# Nanobody design against a Bacillota sporulation protein

Target, a sporulation protein from Bacillota: MKLINEFTFDFDITGPKVTASANAAIIENVLRVVLISDTSVTVDTGRFYVTVKGSRFVISEIWEGRMELEGKIEGIEFYKALGKD

Starting nanobody, numbered sequentially along the chain: EVQLVESGGGLVQPGRSLTLSCAASGFTFSGTAMTWYRQAPGKQRELVAFINEEFINYADSVKGRFTISRDNAKNSIYLQMNSLRPEDTALYYCAAIVPRGGSPYYLDIYWGQGTQVTVSS

Folding the sequences together gives this model.
């Protein structure tokens, strides 16, 4: 039995990462901003598109591909389009 | 050095129009995602408009009244503001979302200093 595998997970550090609370989100590995609105933000993180849905969105900072988003967070969606790698 | 310089602000009466400009330098302008934000005294900064190669979007409060546009030859974006209301009074500034050194791994946001719009009788 490989007990250590249950405490070590394959974390793809090049994959999309979103850290969120009810009032803010941090999106990492952002390569391109696809759409910004006050209710939806979509970014390209390479392997996935990431959409954050909510209200009163304001981007407070983007630094080295790390986006800080303020606003009410209601949903986070990850999409991998055909052919996206 | 990335620079964003807004202009075109002023004092106008309600119902009138104003055009803001944001002149950009220090990065490859074509296709770059750009935004207009505004902030009134004592209020949170809010999105006004967004433009990139694929999409244009507006905050609900300005849809139908404001139009963002881009002129790649002049490295500029514009905000046409029609039917102005007192609640549009704010400092308006643009932002650019730019790969530092051309690398997608170093995406940064840059801000202008802003231009004041005051809508008052």
């Amino acid at each position: 039995m490989k007990l250590i595998n249950e405490f070590t997970f394959d974390f793809d550090i090049t994959g999309p990462k979103v850290t969120a609370s009810a009032n803010a989100a941090i999106i990492e590995n952002v390569l391109r901003v696809v759409l910004i609105s006050d209710t939806s933000v979509t970014v390209d993180t390479g392997r996935f598109y990431v959409t954050v849905k909510g209200s009163r969105f304001v981007i407070s900072e983007i630094w080295e591909g790390r986006m800080e988003l303020e606003g009410k967070i209601e949903g986070i969606e990850f999409y991998k389009a055909l052919g996206k790698d | 050095e990335v620079q964003l310089v807004e202009s075109g602000g002023g004092l106008v009466q309600p119902g009138r129009s104003l055009t803001l400009s944001c002149a950009a330098s220090g990065f490859t302008f074509s296709g770059t995602a750009m935004t207009w934000y505004r902030q009134a005294p004592g209020k949170q900064r809010e999105l006004v408009a967004f433009i990139n190669e694929e999409f244009i979007n507006y905050a609900d409060s300005v849809k139908g009244r404001f139009t963002i546009s881009r002129d790649n030859a002049k490295n500029s974006i514009y905000l046409q503001m029609n039917s102005l209301r007192p609640e549009d009074t704010a400092l308006y500034y643009c932002a650019a979302i730019v790969p530092r050194g051309g690398s997608p791994y170093y995406l940064d946001i840059y801000w202008g200093q802003g231009t004041q719009v005051t809508v008052s009788s």

All structures and binding outcomes here are computed rather than measured, and may be mistaken.

## Glutamate in place of Phe50

Glutamate in place of Phe50 makes the binder's predicted binding worse. In the starting design, our first reference, this CDR2 ring rests on target Val33, Val34, Leu35 and Ile36. Glutamate reaches only Ile36, and binder Asn52 loses its hydrogen bond to the target's Val33 backbone. A charged group probably makes a poor cover for this hydrophobic strand. Phe50 stays.

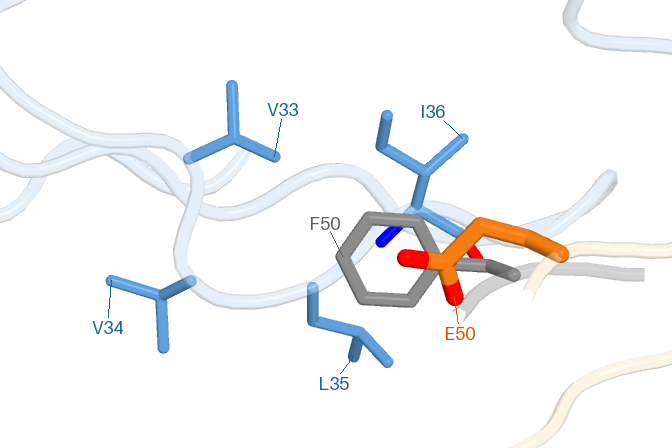
Glutamate (orange) in place of Phe50 (gray), with target Val33, Val34, Leu35 and Ile36 in blue. Each close-up shows one of several predicted models, with close polar atoms joined by dashes; the text follows the consensus of the predictions, so the two can differ.

## Alanine in place of Phe55

With alanine in place of Phe55, the predicted verdict is essentially no change. The CDR2 ring lies against target Val34 and Leu35, whereas alanine only grazes Leu35. That packing seems to contribute little, and the reference stands.

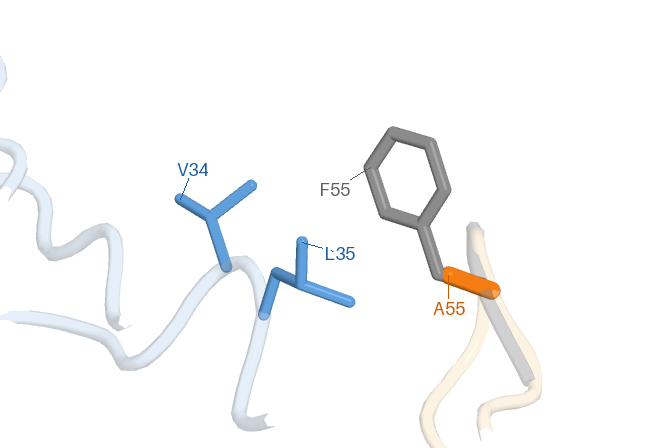
Alanine in place of Phe55, beside target Val34 and Leu35.

## Serine in place of Ala33

Serine in place of Ala33 is predicted to make the binder more potent than the reference. This CDR1 alanine scarcely reaches target Val33, while serine forms a hydrogen bond to its backbone. The hydroxyl plausibly satisfies an exposed polar group on the strand while adding little bulk. This design becomes the reference.

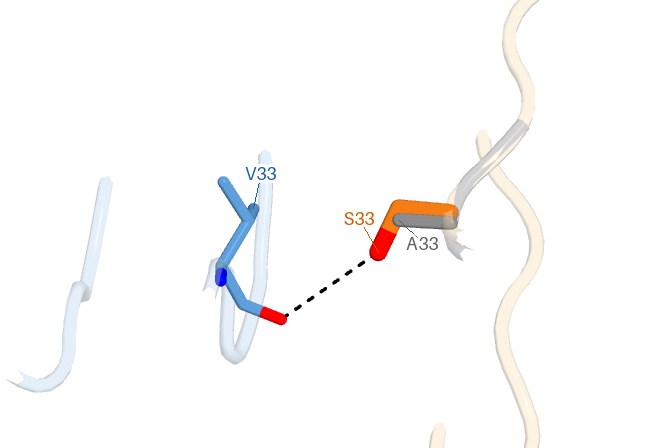
Serine in place of Ala33, beside target Val33.

## Isoleucine in place of Phe50, asparagine in place of Arg100

Consider isoleucine in place of Phe50 together with asparagine in place of Arg100. The pair hurts predicted binding. Phe50 covers target Val33, Leu35 and Ile36, but isoleucine keeps only Ile36. In CDR3, asparagine gives up arginine's salt bridge to target Glu64 and finds no lasting partner. Binder Ser33 and Asn52 also lose their hydrogen bonds to the target's Val33 backbone, and new contacts from binder Phe55 and Asn57 apparently fail to compensate. Either change could be responsible, and neither is kept.

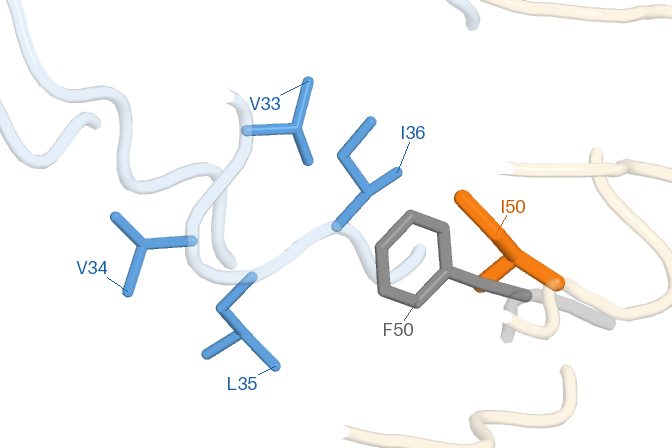
Isoleucine in place of Phe50, along target Val33 to Ile36.

## Alanine in place of Phe55, with Ser33 present

Between the current reference and its variant with alanine in place of Phe55, the prediction favors neither. Packing against target Val34 and Leu35 dwindles to a light touch. Binder Ser33 loses its hydrogen bond, while binder Tyr106 gains contact with target Gly65. The ring again looks dispensable, but removing it offers no gain, so it stays.

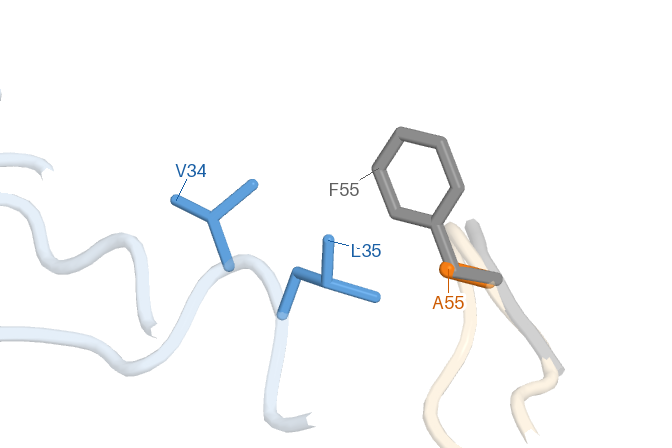
Alanine in place of Phe55, next to target Val34 and Leu35.

## Asparagine in place of Asp108, leucine in place of Ile109

For modelled binding, asparagine in place of Asp108 with leucine in place of Ile109 is beneficial. Both sit in CDR3. Asparagine retains the hydrogen bond to the target's Glu64 backbone and adds packing on target Trp63. Leucine preserves the contacts with target Glu61 and Ile62, including backbone pairing with Ile62, and also reaches Ile59.

Removing a negative charge near target glutamates may help, as may the extra packing, but the two changes cannot be judged separately. The gain comes despite the loss of the binder's Ser33 hydrogen bond and Arg100 salt bridge. Both changes enter the reference.

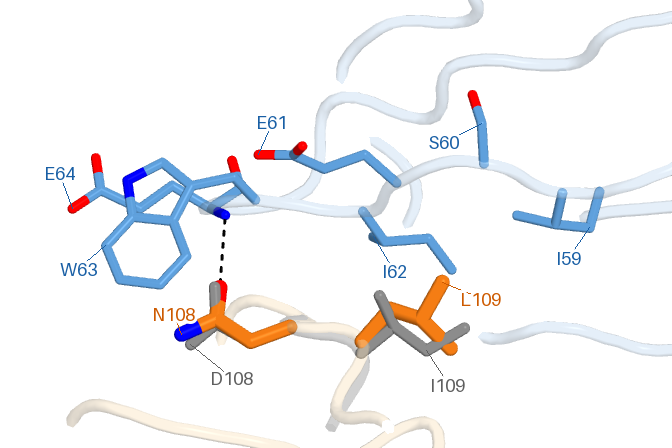
Asparagine in place of Asp108 and leucine in place of Ile109, along target Ile59 to Glu64.

## Glutamine in place of Leu109

Glutamine in place of Leu109 makes the nanobody a better predicted binder. It trades leucine's packing on target Ile59 and Glu61 for a hydrogen bond to the Ile59 backbone, while still packing and pairing with Ile62. Binder Tyr105 gains packing and a hydrogen bond at target Leu31, and binder Tyr110 settles against target Trp63. Even hydrophobic residues have polar backbones, and a slim, neutral amide may satisfy this one without disturbing its neighbors. Gln109 is carried forward.

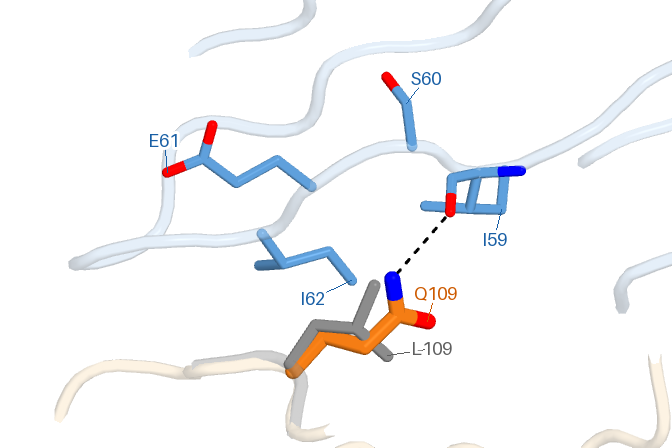
Glutamine in place of Leu109, along target Ile59 to Ile62.

## Phenylalanine in place of Gln109

With phenylalanine in place of Gln109, the computed verdict is a large impairment. The ring contacts target Ile59, Glu61 and Ile62, and backbone pairing survives, but the hydrogen bond to Ile59 is gone. Binder Tyr110 and Trp111 also lose contact with target Trp63 and Ser60, respectively. Both the missing polar group and the added bulk may matter. The reference keeps glutamine.

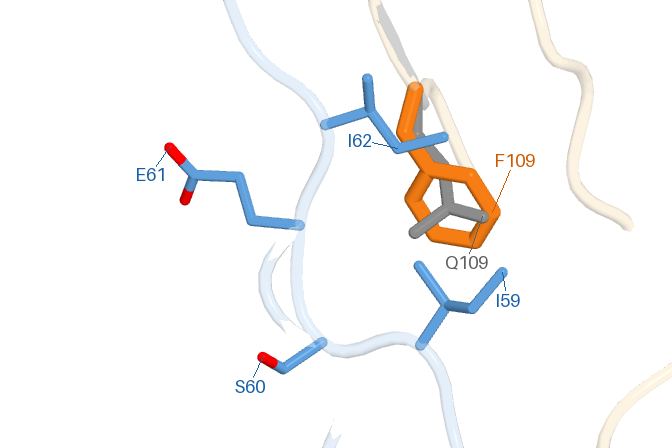
Phenylalanine in place of Gln109, along target Ile59 to Ile62.

## Phenylalanine in place of Asn52

Phenylalanine in place of Asn52 is expected to leave the binder far less potent than the reference. This CDR2 asparagine forms a hydrogen bond to the backbone of target Val34. Phenylalanine instead lies against target Arg32, Val34 and Tyr49, with the nanobody docked differently. The shift suggests that the original arrangement does not readily accept a large ring where a small polar group meets the strand. Asn52 is retained.

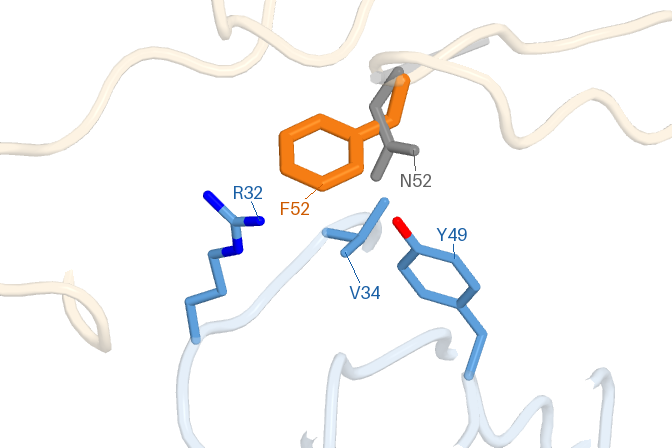
Phenylalanine in place of Asn52, with the old binder laid onto the new pose near target Arg32, Val34 and Tyr49.

## Tyrosine in place of Leu107

Next comes tyrosine in place of Leu107, which hurts predicted binding. The CDR3 leucine nestles against target Val30, Leu31 and Arg32, while its backbone pairs with Glu64 and Gly65. Tyrosine loses the Val30 contact and the Glu64 bond, and binder Tyr105 lets go of target Leu31. Leucine's size and branched shape probably allow packing and backbone pairing together more easily than a ring does. The change is dropped.

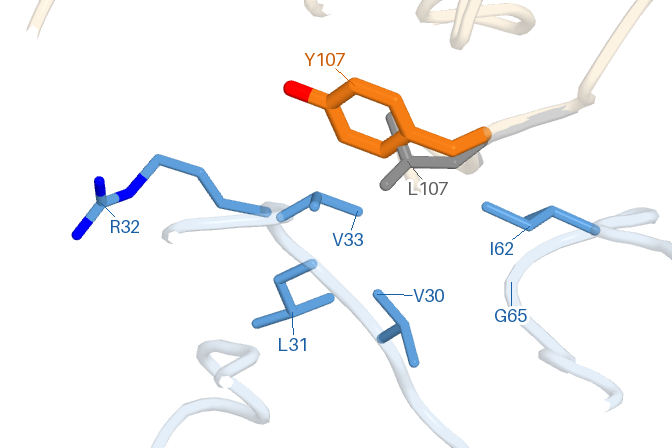
Tyrosine in place of Leu107, among target Val30 to Val33, Ile62 and Gly65.

## Glutamine in place of Tyr105

Of the reference and the design with glutamine in place of Tyr105, neither is clearly the better predicted binder. The CDR3 tyrosine leans on target Leu31 and bonds to its backbone, whereas glutamine merely brushes it. These contacts seem to count for little, so their loss is unlikely to explain the previous result on its own. The reference is unchanged.

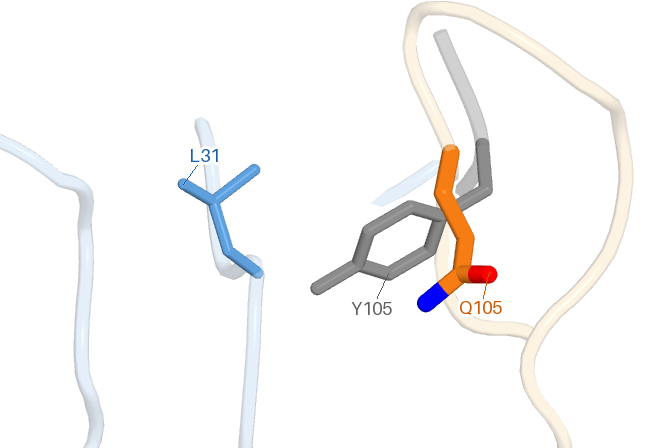
Glutamine in place of Tyr105, beside target Leu31.

## Isoleucine in place of Val98

For computed binding, isoleucine in place of Val98 is of little consequence. Neither side chain at this CDR3 position makes a persistent contact with the target, so the extra carbon presumably has nothing to engage. Val98 remains.

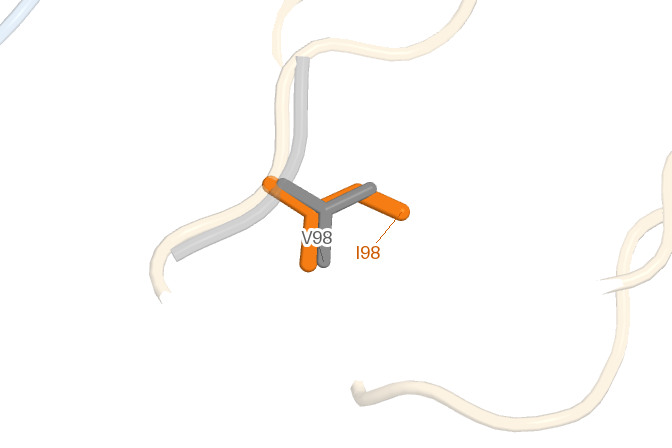
Isoleucine in place of Val98, with no target residue close enough to be drawn.

## Arginine in place of Gln109

Arginine in place of Gln109 makes predicted binding far worse. It keeps the hydrogen bond to the target's Ile59 backbone and the contacts with Ile62, and even adds packing on Ile59. However, the binder's framework residues Tyr37 and Arg45 come away from target Val58, and Tyr37 loses its own bond to the Ile59 backbone. Binder Ser33, Phe50 and Asn57 gain contacts without rescuing the design.

The longer, charged side chain may disrupt the neighboring framework contacts, so a hydrogen bond at position 109 appears insufficient by itself. Gln109 stays.

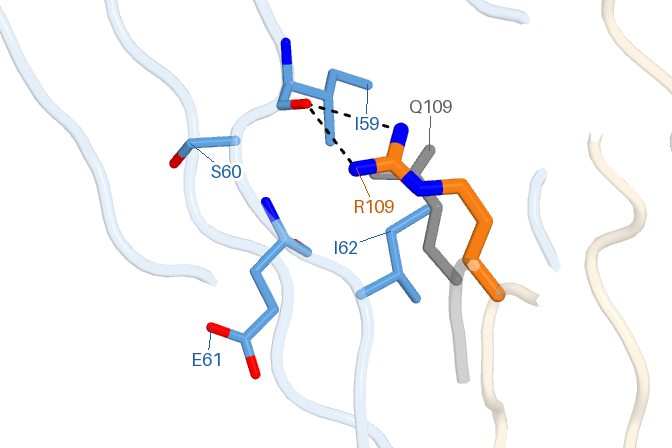
Arginine in place of Gln109, along target Ile59 to Ile62.

## Tyrosine in place of Leu107, lysine in place of Gln109

With tyrosine in place of Leu107 and lysine in place of Gln109, the predicted verdict is severe impairment. In the reference, these positions bond to the backbones of target Ile59, Ile62, Glu64 and Gly65. The variant cannot be placed reliably on the target, so its contacts offer no explanation. Tyrosine alone is already unfavorable, and lysine may add a problem like arginine's. Neither is adopted.

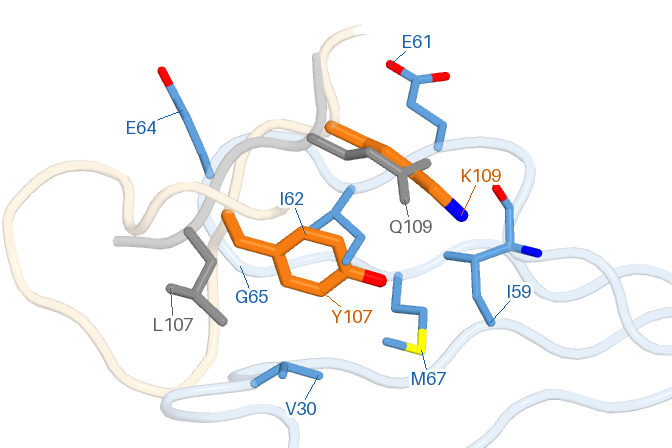
Tyrosine in place of Leu107 and lysine in place of Gln109, laid onto the earlier design's pose near target Val30, Ile59, Ile62 and Glu64.

## Tyrosine in place of Ser33, alanine in place of Leu107

Tyrosine in place of Ser33 with alanine in place of Leu107 is predicted to render the binder much less potent. Serine now hardly touches target Val33, while tyrosine bonds to its backbone and packs against Val33 and Val34. Alanine, though, replaces leucine's packing and both backbone bonds with glancing contacts. That loss plausibly outweighs the gains, which include a restored salt bridge from binder Arg100 to target Glu64, but neither change is tested alone. The reference holds.

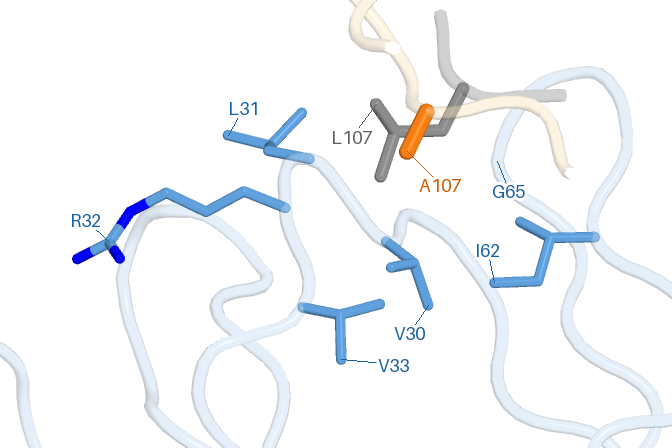
Alanine in place of Leu107, among target Val30 to Val33, Ile62 and Gly65.

## Phenylalanine in place of Leu107, methionine in place of Gln109

Take phenylalanine in place of Leu107 with methionine in place of Gln109. Together they greatly hurt modelled binding. Like tyrosine, phenylalanine loses target Val30 and the backbone bond to Glu64. Methionine is close to glutamine in size and contacts target Ile59 and Ile62, but lacks the hydrogen bond to Ile59. Binder Trp111 also parts from target Ser60. Both changes may contribute, and both are discarded.

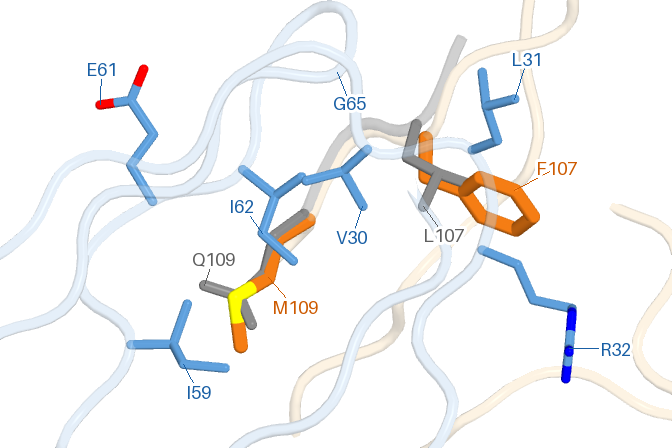
Phenylalanine in place of Leu107 and methionine in place of Gln109, near target Val30 to Arg32, Ile59, Ile62 and Gly65.

## The final design

The best design carries serine in place of Ala33, asparagine in place of Asp108 and glutamine in place of Ile109. It is predicted to bind far better than the start, and its interface is modelled with confidence.

Final sequence: EVQLVESGGGLVQPGRSLTLSCAASGFTFSGTSMTWYRQAPGKQRELVAFINEEFINYADSVKGRFTISRDNAKNSIYLQMNSLRPEDTALYYCAAIVPRGGSPYYLNQYWGQGTQVTVSS

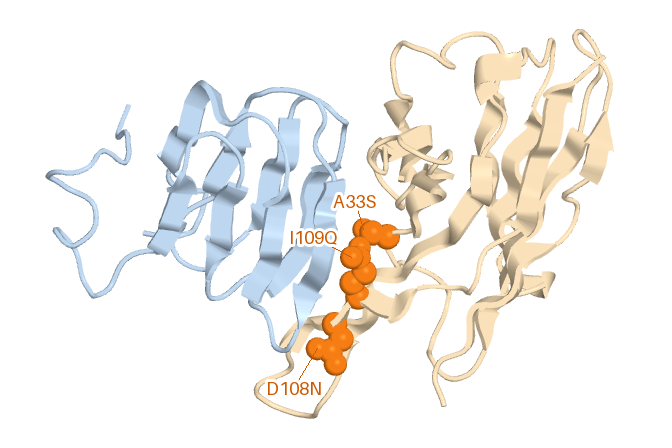
The final complex, with the target pale blue, the binder pale orange and the side chains that differ from the start as orange spheres.

## What this target wants from a binder

The predictions favor a CDR3 that bonds to the target backbone between Ile59 and Gly65. At binder position 109 they prefer glutamine, neutral and able to bond to target Ile59, over leucine and especially over phenylalanine or arginine. At 107 they prefer leucine, which covers target Val30 to Arg32 while keeping its backbone paired. Every design with a ring or alanine there fares worse. Asparagine at 108 is supported only as part of a pair.

Along target Val33 to Ile36, the predictions favor a broad aromatic side chain at binder position 50 and a small polar one at 52. Serine is preferred to alanine at 33, although its hydrogen bond is absent from the final model. The framework contacts of binder Tyr37 and Arg45 around target Val58 look worth preserving, while binder positions 55, 98 and 105 tolerate the changes tried.

The changes to avoid are glutamate at 50, a bulky ring at 52, 107 or 109, and a long, positively charged side chain at 109. In these models, extra local packing is a poor trade when it costs the surrounding hydrogen bonds to the target's backbone.